# Mutating an antibody Fv against NAD(P)H-dependent oxidoreductase subunit E

A surface that mixes acids and bases with small hydrophobic patches is hard to match, because a side chain suited to one residue may be repelled by its neighbour. This was the problem at a site of helices and loops on NAD(P)H-dependent oxidoreductase subunit E from Propionibacterium. All structures and changes in binding described here were computed, and none was checked by experiment.

Target (possibly one domain of the protein): MTDPTRGEVDEILARWDHSREHVLSILQDIQHASTEHYVSREAATQVAADLGMTTTAMYEIVTFYHMLHASPHGRHRVEICESTPCYFQGGDALQGAAAERLGIAMNEVTEDGALCVETVPCFGRCASAPNIRVDGAVHHRVSPAMLRSLIDRLVSDDLAEQGQVSQHV

Starting Fv: VH: QVQLQQSGAELMKPGASVKISCKATGYTSSRDHQEWVKQRPGHGLEWIGEIILSNDKTHYNEKFKGKATFTADKSSNTAYMQLSSLTSEDSAVYYCARANYRRALAMAYWGQGTSVTVSS VL: DIKMTQSPSSMYASLGERVTITCKASQDIYESLNWFQQKPGKSPKTLIYRTSLLLDGVPSRFSGSGSGQDYSLTISSLEYEDMGIYYCLQNIEYPWTFGSGTKLEIK

Computed backbone of the complex, before any changes:
Amino acid sequence: MTDPTRGEVDEILARWDHSREHVLSILQDIQHASTEHYVSREAATQVAADLGMTTTAMYEIVTFYHMLHASPHGRHRVEICESTPCYFQGGDALQGAAAERLGIAMNEVTEDGALCVETVPCFGRCASAPNIRVDGAVHHRVSPAMLRSLIDRLVSDDLAEQGQVSQHV
Amino acid sequence: QVQLQQSGAELMKPGASVKISCKATGYTSSRDHQEWVKQRPGHGLEWIGEIILSNDKTHYNEKFKGKATFTADKSSNTAYMQLSSLTSEDSAVYYCARANYRRALAMAYWGQGTSVTVSS
Amino acid sequence: DIKMTQSPSSMYASLGERVTITCKASQDIYESLNWFQQKPGKSPKTLIYRTSLLLDGVPSRFSGSGSGQDYSLTISSLEYEDMGIYYCLQNIEYPWTFGSGTKLEIK
Repeated sequence: MTDPTRGEVDEILARWDHSREHVLSILQDIQHASTEHYVSREAATQVAADLGMTTTAMYEIVTFYHMLHASPHGRHRVEICESTPCYFQGGDALQGAAAERLGIAMNEVTEDGALCVETVPCFGRCASAPNIRVDGAVHHRVSPAMLRSLIDRLVSDDLAEQGQVSQHV
Repeated sequence: QVQLQQSGAELMKPGASVKISCKATGYTSSRDHQEWVKQRPGHGLEWIGEIILSNDKTHYNEKFKGKATFTADKSSNTAYMQLSSLTSEDSAVYYCARANYRRALAMAYWGQGTSVTVSS
Repeated sequence: DIKMTQSPSSMYASLGERVTITCKASQDIYESLNWFQQKPGKSPKTLIYRTSLLLDGVPSRFSGSGSGQDYSLTISSLEYEDMGIYYCLQNIEYPWTFGSGTKLEIK
């Protein structure tokens, strides 16, 4: 099973005019379209074939650029601003709180693939530090308790999306 | 279904130590937290602390630091709480409970309780 | 430490009545509020987590609501088996803290 599908990859390629000059944009769109936010081997192979590149060359691109991922990178994403203003306004405590709640280091994916917590560069909101982004939505002046609550909601939403919500008595 | 089986009732003398076991059967996750709770007769519930089974990290209620010590044996799926320097205030029923990390669910499953009585 | 103030400490109610038990936190707990039932001589049983989510096997007459600092557990129509002590618990900040309990007795 492919993720995104071959048809979805074809639509992305067409959006960028099947152009090697847009290979990074193509791969980023493929990554965003996948449920686990990475470029699968199948997708990379399809793009390489379409652009007249070798699979080896395509894989080298995916592994070279830090914003691209060659392995599952979480169904949900939590991005913690690491800029100096955010870091000193409490961002270091947020990194600790997320690691403690999830049992992972920064830039790691939970064992079940549910989410990844990353540190990211400034996204232009330093006046409202500390900032995070949760599945693209920006949150300001985030406390460790607020972050824990947001993570708890993501974990619950992921269970519902997987159709595996089960309550043990 | 997860079941937690605790060790039996203990009658102890002041100053002694006791070790309570909590064995899990059924499916569990290594990322689940193993919680410990105290209940004195006629009183409510009090959280003692937890141990995270994947990495043995512990969190203690400050009130119980120095009193309670948590360990776990992953090969037998058994968690332990040791209470040291027992006094009459330690006479209580002690529960283990297993959190479900994935659901952010504190204390999804409860043991049957272990009664500890400290005689004077 | 977050203080959980539970009300009432005890109550009597008739079969079929609507029962509400409240729990107030000393600060925002971001809906990280759980409810437990303990029958005499038994271990606690988890009813509700994250304010409103029922565990499997918990009758639908139980419901939870709230936000911020104020939370409640409601039994829509009291049944005899619902007698016992009810506790709330916050698990947003260490140490986790319980409310003092509500003893529910049936007339």

Antibody residues are marked VH or VL, and all others belong to the target. Numbering runs sequentially along each chain.

## VL R50G

This CDR-L2 mutation was predicted to boost binding greatly, and it became the running best. VL Arg50 had hydrogen-bonded to Ser156 but lay near the similarly charged Arg153, whereas glycine made no lasting contact. Relief of that repulsion probably outweighed the lost bond.

The pose also shifted. VH Arg31 settled against Gly103 and VH Leu105 against Arg101. The backbone hydrogen bond of VL Asn91 moved from Arg148 to Arg101, and that of VL Tyr30 to Ser149 disappeared.

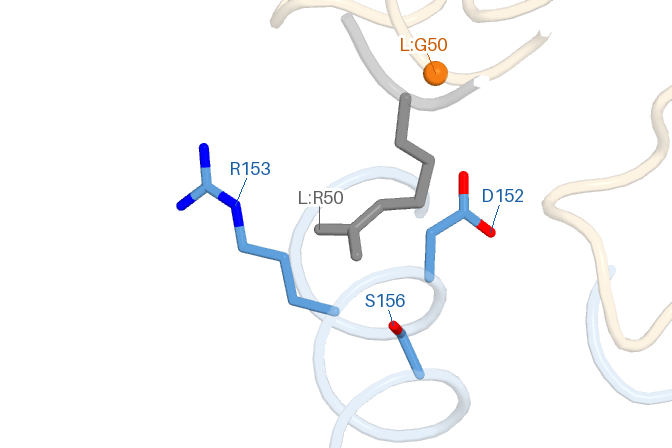
VL R50G beside Asp152, Arg153 and Ser156, with the old side chain gray, the new one orange and target residues blue. Throughout, dashed lines are the polar contacts of just the one model drawn; only those that persist from model to model count as bonds in the text.

## VL Y94H

Predicted affinity was far lower with this CDR-L3 mutation. VL Tyr94 had rested against Arg148, and the histidine variant could not be placed reliably. The smaller, more polar ring may have supported the loop less well.

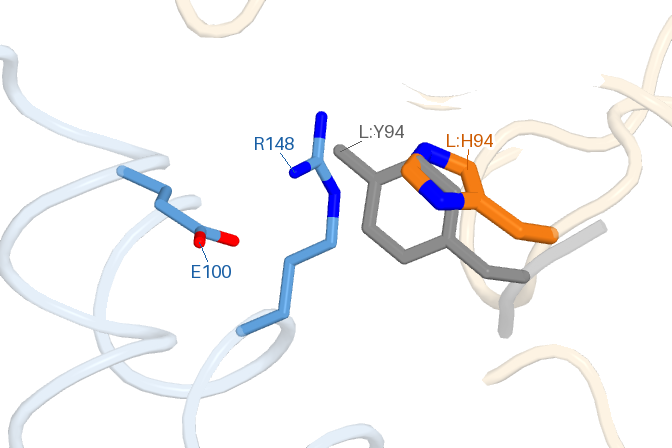
VL Y94H with Glu100 and Arg148.

## VL Y30W

Tryptophan in CDR-L1 was predicted to be neutral and was not kept. Like tyrosine, it covered Ala145, Met146 and Ser149, suggesting that either ring suited this patch. A backbone hydrogen bond to Ser149 returned, while VL Tyr94 lost its contact with Arg148.

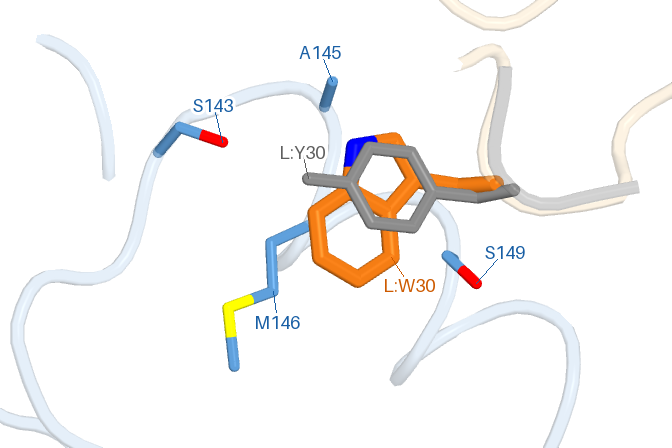
VL Y30W with Ser143, Ala145, Met146 and Ser149.

## VL S32H

The modelled interaction got weaker at this step. VL Ser32 in CDR-L1 had only grazed Asp152, whereas histidine hydrogen-bonded to it and also met Ser149. VH Tyr101 gained contacts with Arg101 and Leu102. However, VL Asn91 and VL Ile92 lost their backbone hydrogen bonds to Arg101 and Arg148, and VH Arg31 no longer packed against Gly103. Making room for the ring apparently cost more than it returned.

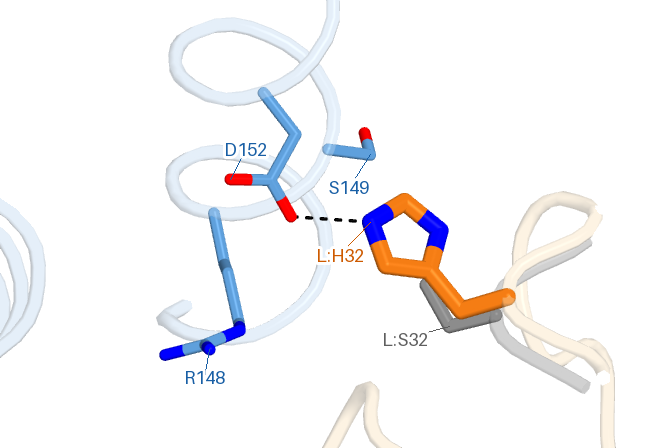
VL S32H with Arg148, Ser149 and Asp152.

## VL N91H

This CDR-L3 mutation left predicted affinity about the same, so the running best stood. The hydrogen bond to Arg101 survived, presumably because it used the backbone. VH Tyr101 reached Val155 and VL Glu93 formed a salt bridge with Arg148, while VL Tyr94 came away from that arginine.

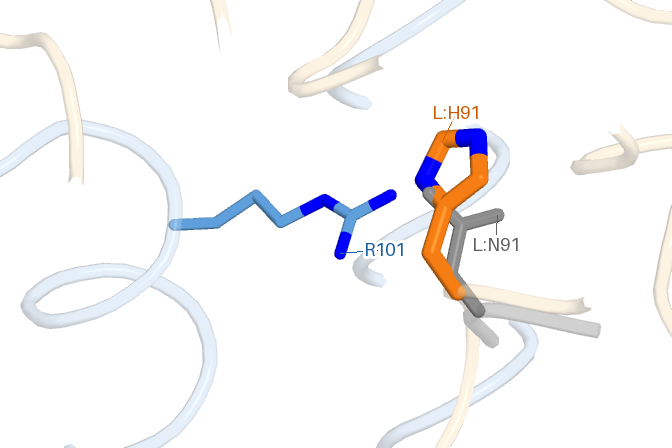
VL N91H with Arg101.

## VH I52H

This variant was expected to be a much weaker binder. VH Ile52 in CDR-H2 had lain against Glu100, and no dependable pose emerged with histidine. Although the neighbour was an acid, aliphatic shape seemed more useful here than a possible polar partner.

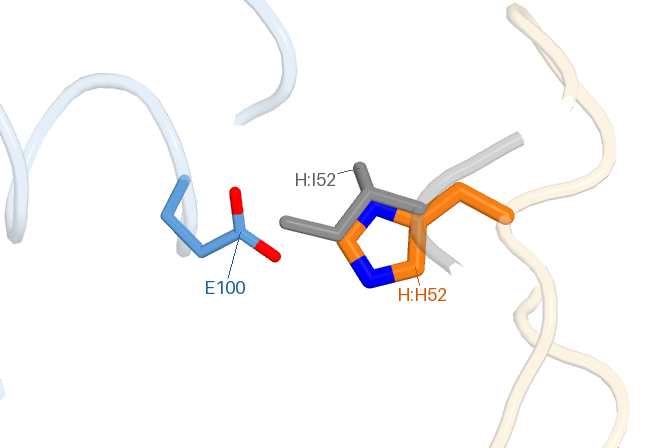
VH I52H with Glu100.

## VL S32T

Threonine was predicted to diminish binding sharply. In place of serine's glancing contact with Asp152, one extra methyl group left the binding mode uncertain. Together with the histidine result, this suggested a position with little tolerance for bulk, especially branching near the backbone.

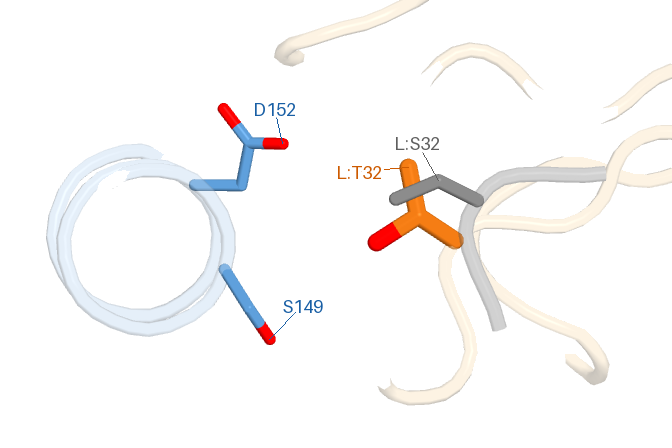
VL S32T with Ser149 and Asp152.

## VL N91D

Aspartate was predicted to be strongly deleterious. VL Asn91 had held Arg101 through a backbone hydrogen bond, and the variant gave no trustworthy complex. An acid near arginine can look attractive, but since histidine was tolerated and aspartate is about the size of asparagine, the negative charge was the likely problem.

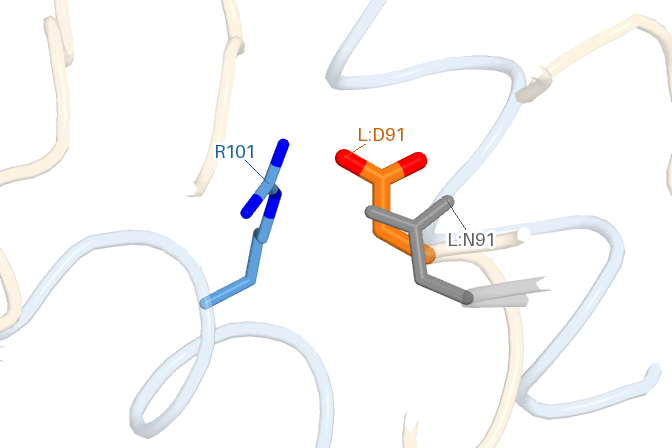
VL N91D with Arg101.

## VL Y30K

With lysine, the modelled interaction got far weaker. The ring that had covered Ala145, Met146 and Ser149 was gone, and the Fv found no convincing position. A flexible, charged chain probably could not replace the broad face shared by tyrosine and tryptophan.

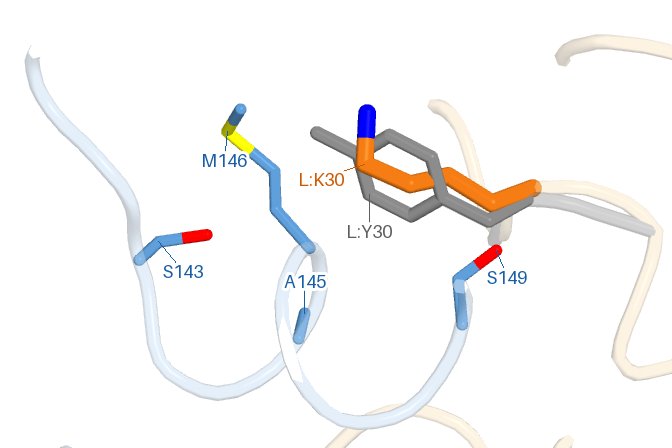
VL Y30K overlaid on the earlier design's pose, with Ser143, Ala145, Met146 and Ser149.

## VH R102L

Predicted affinity was much lower after this CDR-H3 mutation. VH Arg102 had formed a salt bridge with Asp112 and leaned on Leu159. The variant's contacts could not be established, but leucine cannot pair with an acid, which plausibly explained the drop.

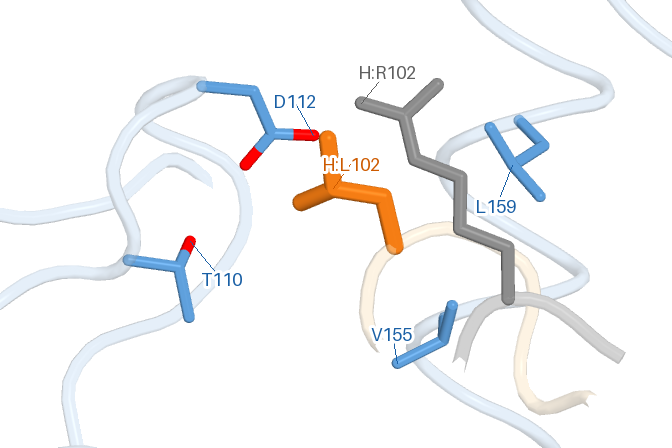
VH R102L with Thr110, Asp112, Val155 and Leu159.

## VH R103Y

This CDR-H3 mutation was predicted to be beneficial, and it joined VL R50G in the running best. VH Arg103 had touched Leu159 in the starting design but by now had no persistent contact, and neither did tyrosine. The gains appeared in CDR-H1, where VH Ser29 and VH Ser30 hydrogen-bonded to Glu111 and VH Arg31 formed a salt bridge with Glu108. The effect therefore seemed indirect, perhaps a change in how the loops sat.

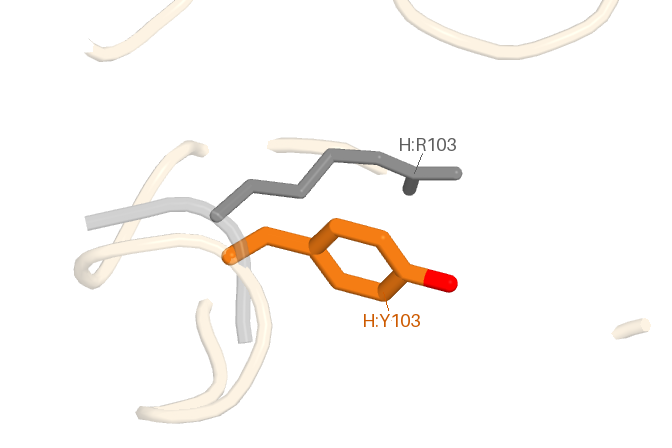
VH R103Y, with no target residue near enough to draw.

## VL I92F

Phenylalanine in CDR-L3 was predicted to diminish binding severely. VL Ile92 had nestled among Ala145, Arg148 and Ser149, with a backbone hydrogen bond to Arg148. The variant lacked a reliable pose, possibly because the rigid ring did not fit against this helix.

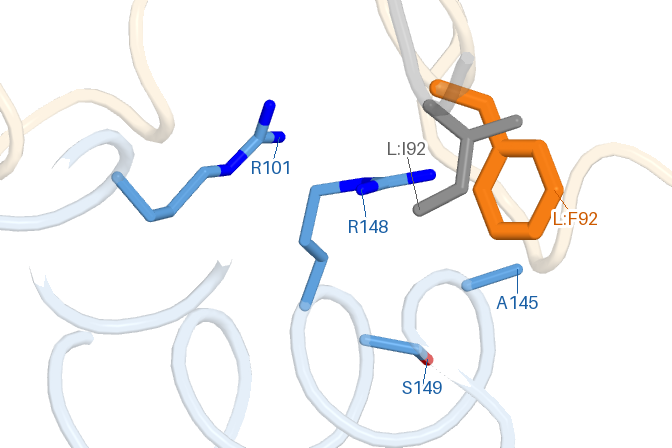
VL I92F with Arg101, Ala145, Arg148 and Ser149.

## VL E93D

Shortening this CDR-L3 acid was predicted to be neutral, and glutamate stayed. Aspartate preserved the salt bridge to Arg148 while giving up contact with Ala145, so charge appeared to matter more than length.

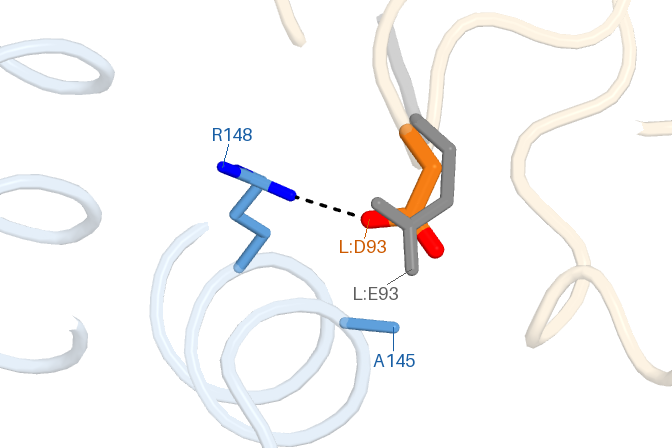
VL E93D with Ala145 and Arg148.

## VH A108Q

The modelled interaction was essentially unchanged, and the mutation was not carried forward. Neither alanine nor glutamine at this CDR-H3 position consistently engaged the target.

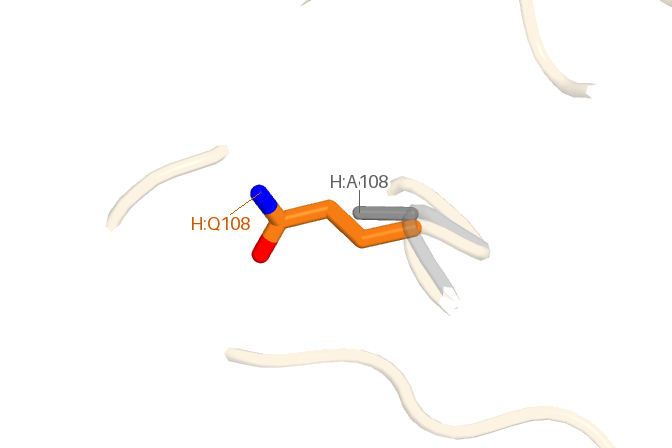
VH A108Q, with no target residue near enough to draw.

## VH L105I

The isoleucine variant was expected to be a far weaker binder. VH Leu105 in CDR-H3 had pressed against Arg101, and its isomer yielded no well-defined complex. Since size and hydrophobicity hardly changed, the shifted branch probably disturbed either the fit or the loop.

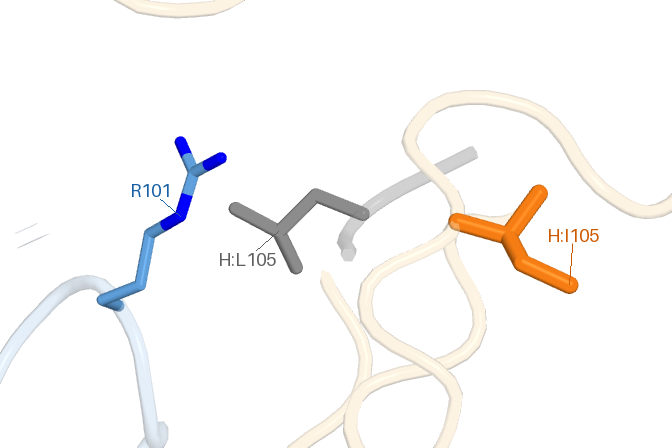
VH L105I overlaid on the earlier design's pose, with Arg101.

## VH S30N

Predicted affinity held roughly level with this CDR-H1 mutation, which was not adopted. Serine's hydrogen bond to Glu111 gave way to a faint touch, and VH Arg31 lost its bond to the Gly103 backbone. The contacts did not explain why these losses cost so little.

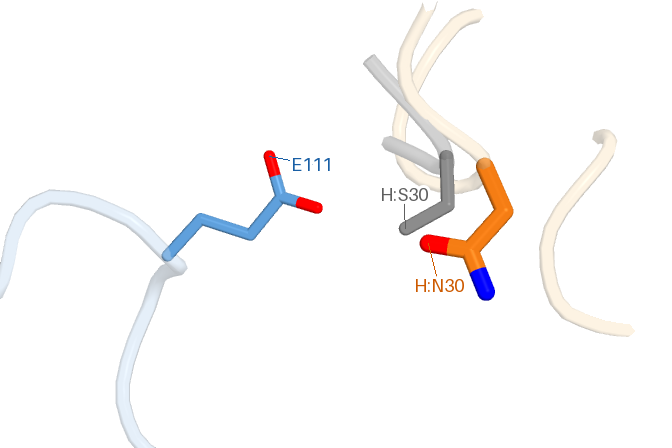
VH S30N with Glu111.

## VH R31H

This CDR-H1 mutation was predicted to be neutral, leaving arginine in place. Histidine kept the hydrogen bond to the Gly103 backbone and the packing against Ile104 and Glu111. It lost the Glu108 salt bridge and the packing against Gly103, but a new hydrogen bond to the Glu111 backbone may have compensated.

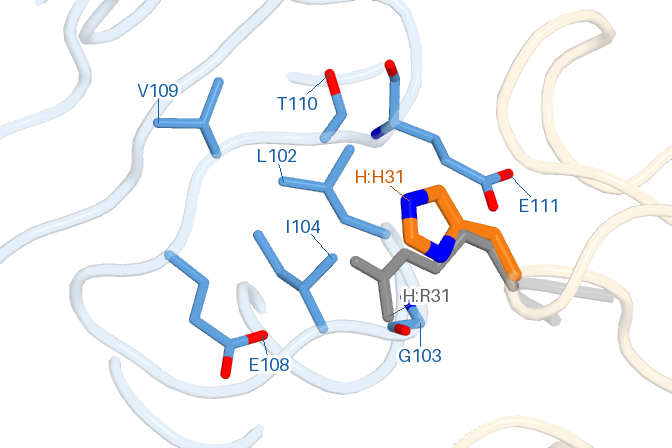
VH R31H with Gly103, Ile104, Glu108 and Glu111.

## VL R50G with VH R103Y

The best design overall carried these two mutations, and its predicted affinity was far higher than that of the starting Fv.

Final Fv: VH: QVQLQQSGAELMKPGASVKISCKATGYTSSRDHQEWVKQRPGHGLEWIGEIILSNDKTHYNEKFKGKATFTADKSSNTAYMQLSSLTSEDSAVYYCARANYRYALAMAYWGQGTSVTVSS VL: DIKMTQSPSSMYASLGERVTITCKASQDIYESLNWFQQKPGKSPKTLIYGTSLLLDGVPSRFSGSGSGQDYSLTISSLEYEDMGIYYCLQNIEYPWTFGSGTKLEIK

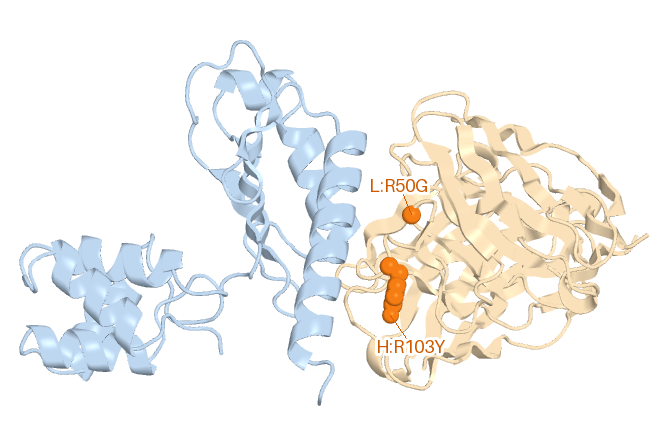
The whole final complex, with the target pale blue, the binder pale orange and side chains that differ from the start as orange spheres.

## What the predictions favored

Along the target helix bearing Ala145 and Arg148, the predictions favored an aromatic ring at VL 30, isoleucine over phenylalanine at VL 92, and a small serine at VL 32. Either acid served at VL 93. At VL 50, glycine was much preferred to an arginine facing Arg153.

Around Glu100 and Arg101, they favored the aliphatic shapes of VH Ile52 and VH Leu105, with asparagine or histidine at VL 91. The acidic loop was engaged by VH Arg102 at Asp112 and by polar CDR-H1 residues near Glu111, with either arginine or histidine at VH 31. Tyrosine was preferred at VH 103 and VL 94, although neither was a steady contact in the final model.

The changes to avoid, by these predictions, were extra bulk at VL 32 or VL 92, lysine at VL 30, aspartate at VL 91, histidine at VH 52 or VL 94, altered branching at VH 105, and loss of the positive charge at VH 102.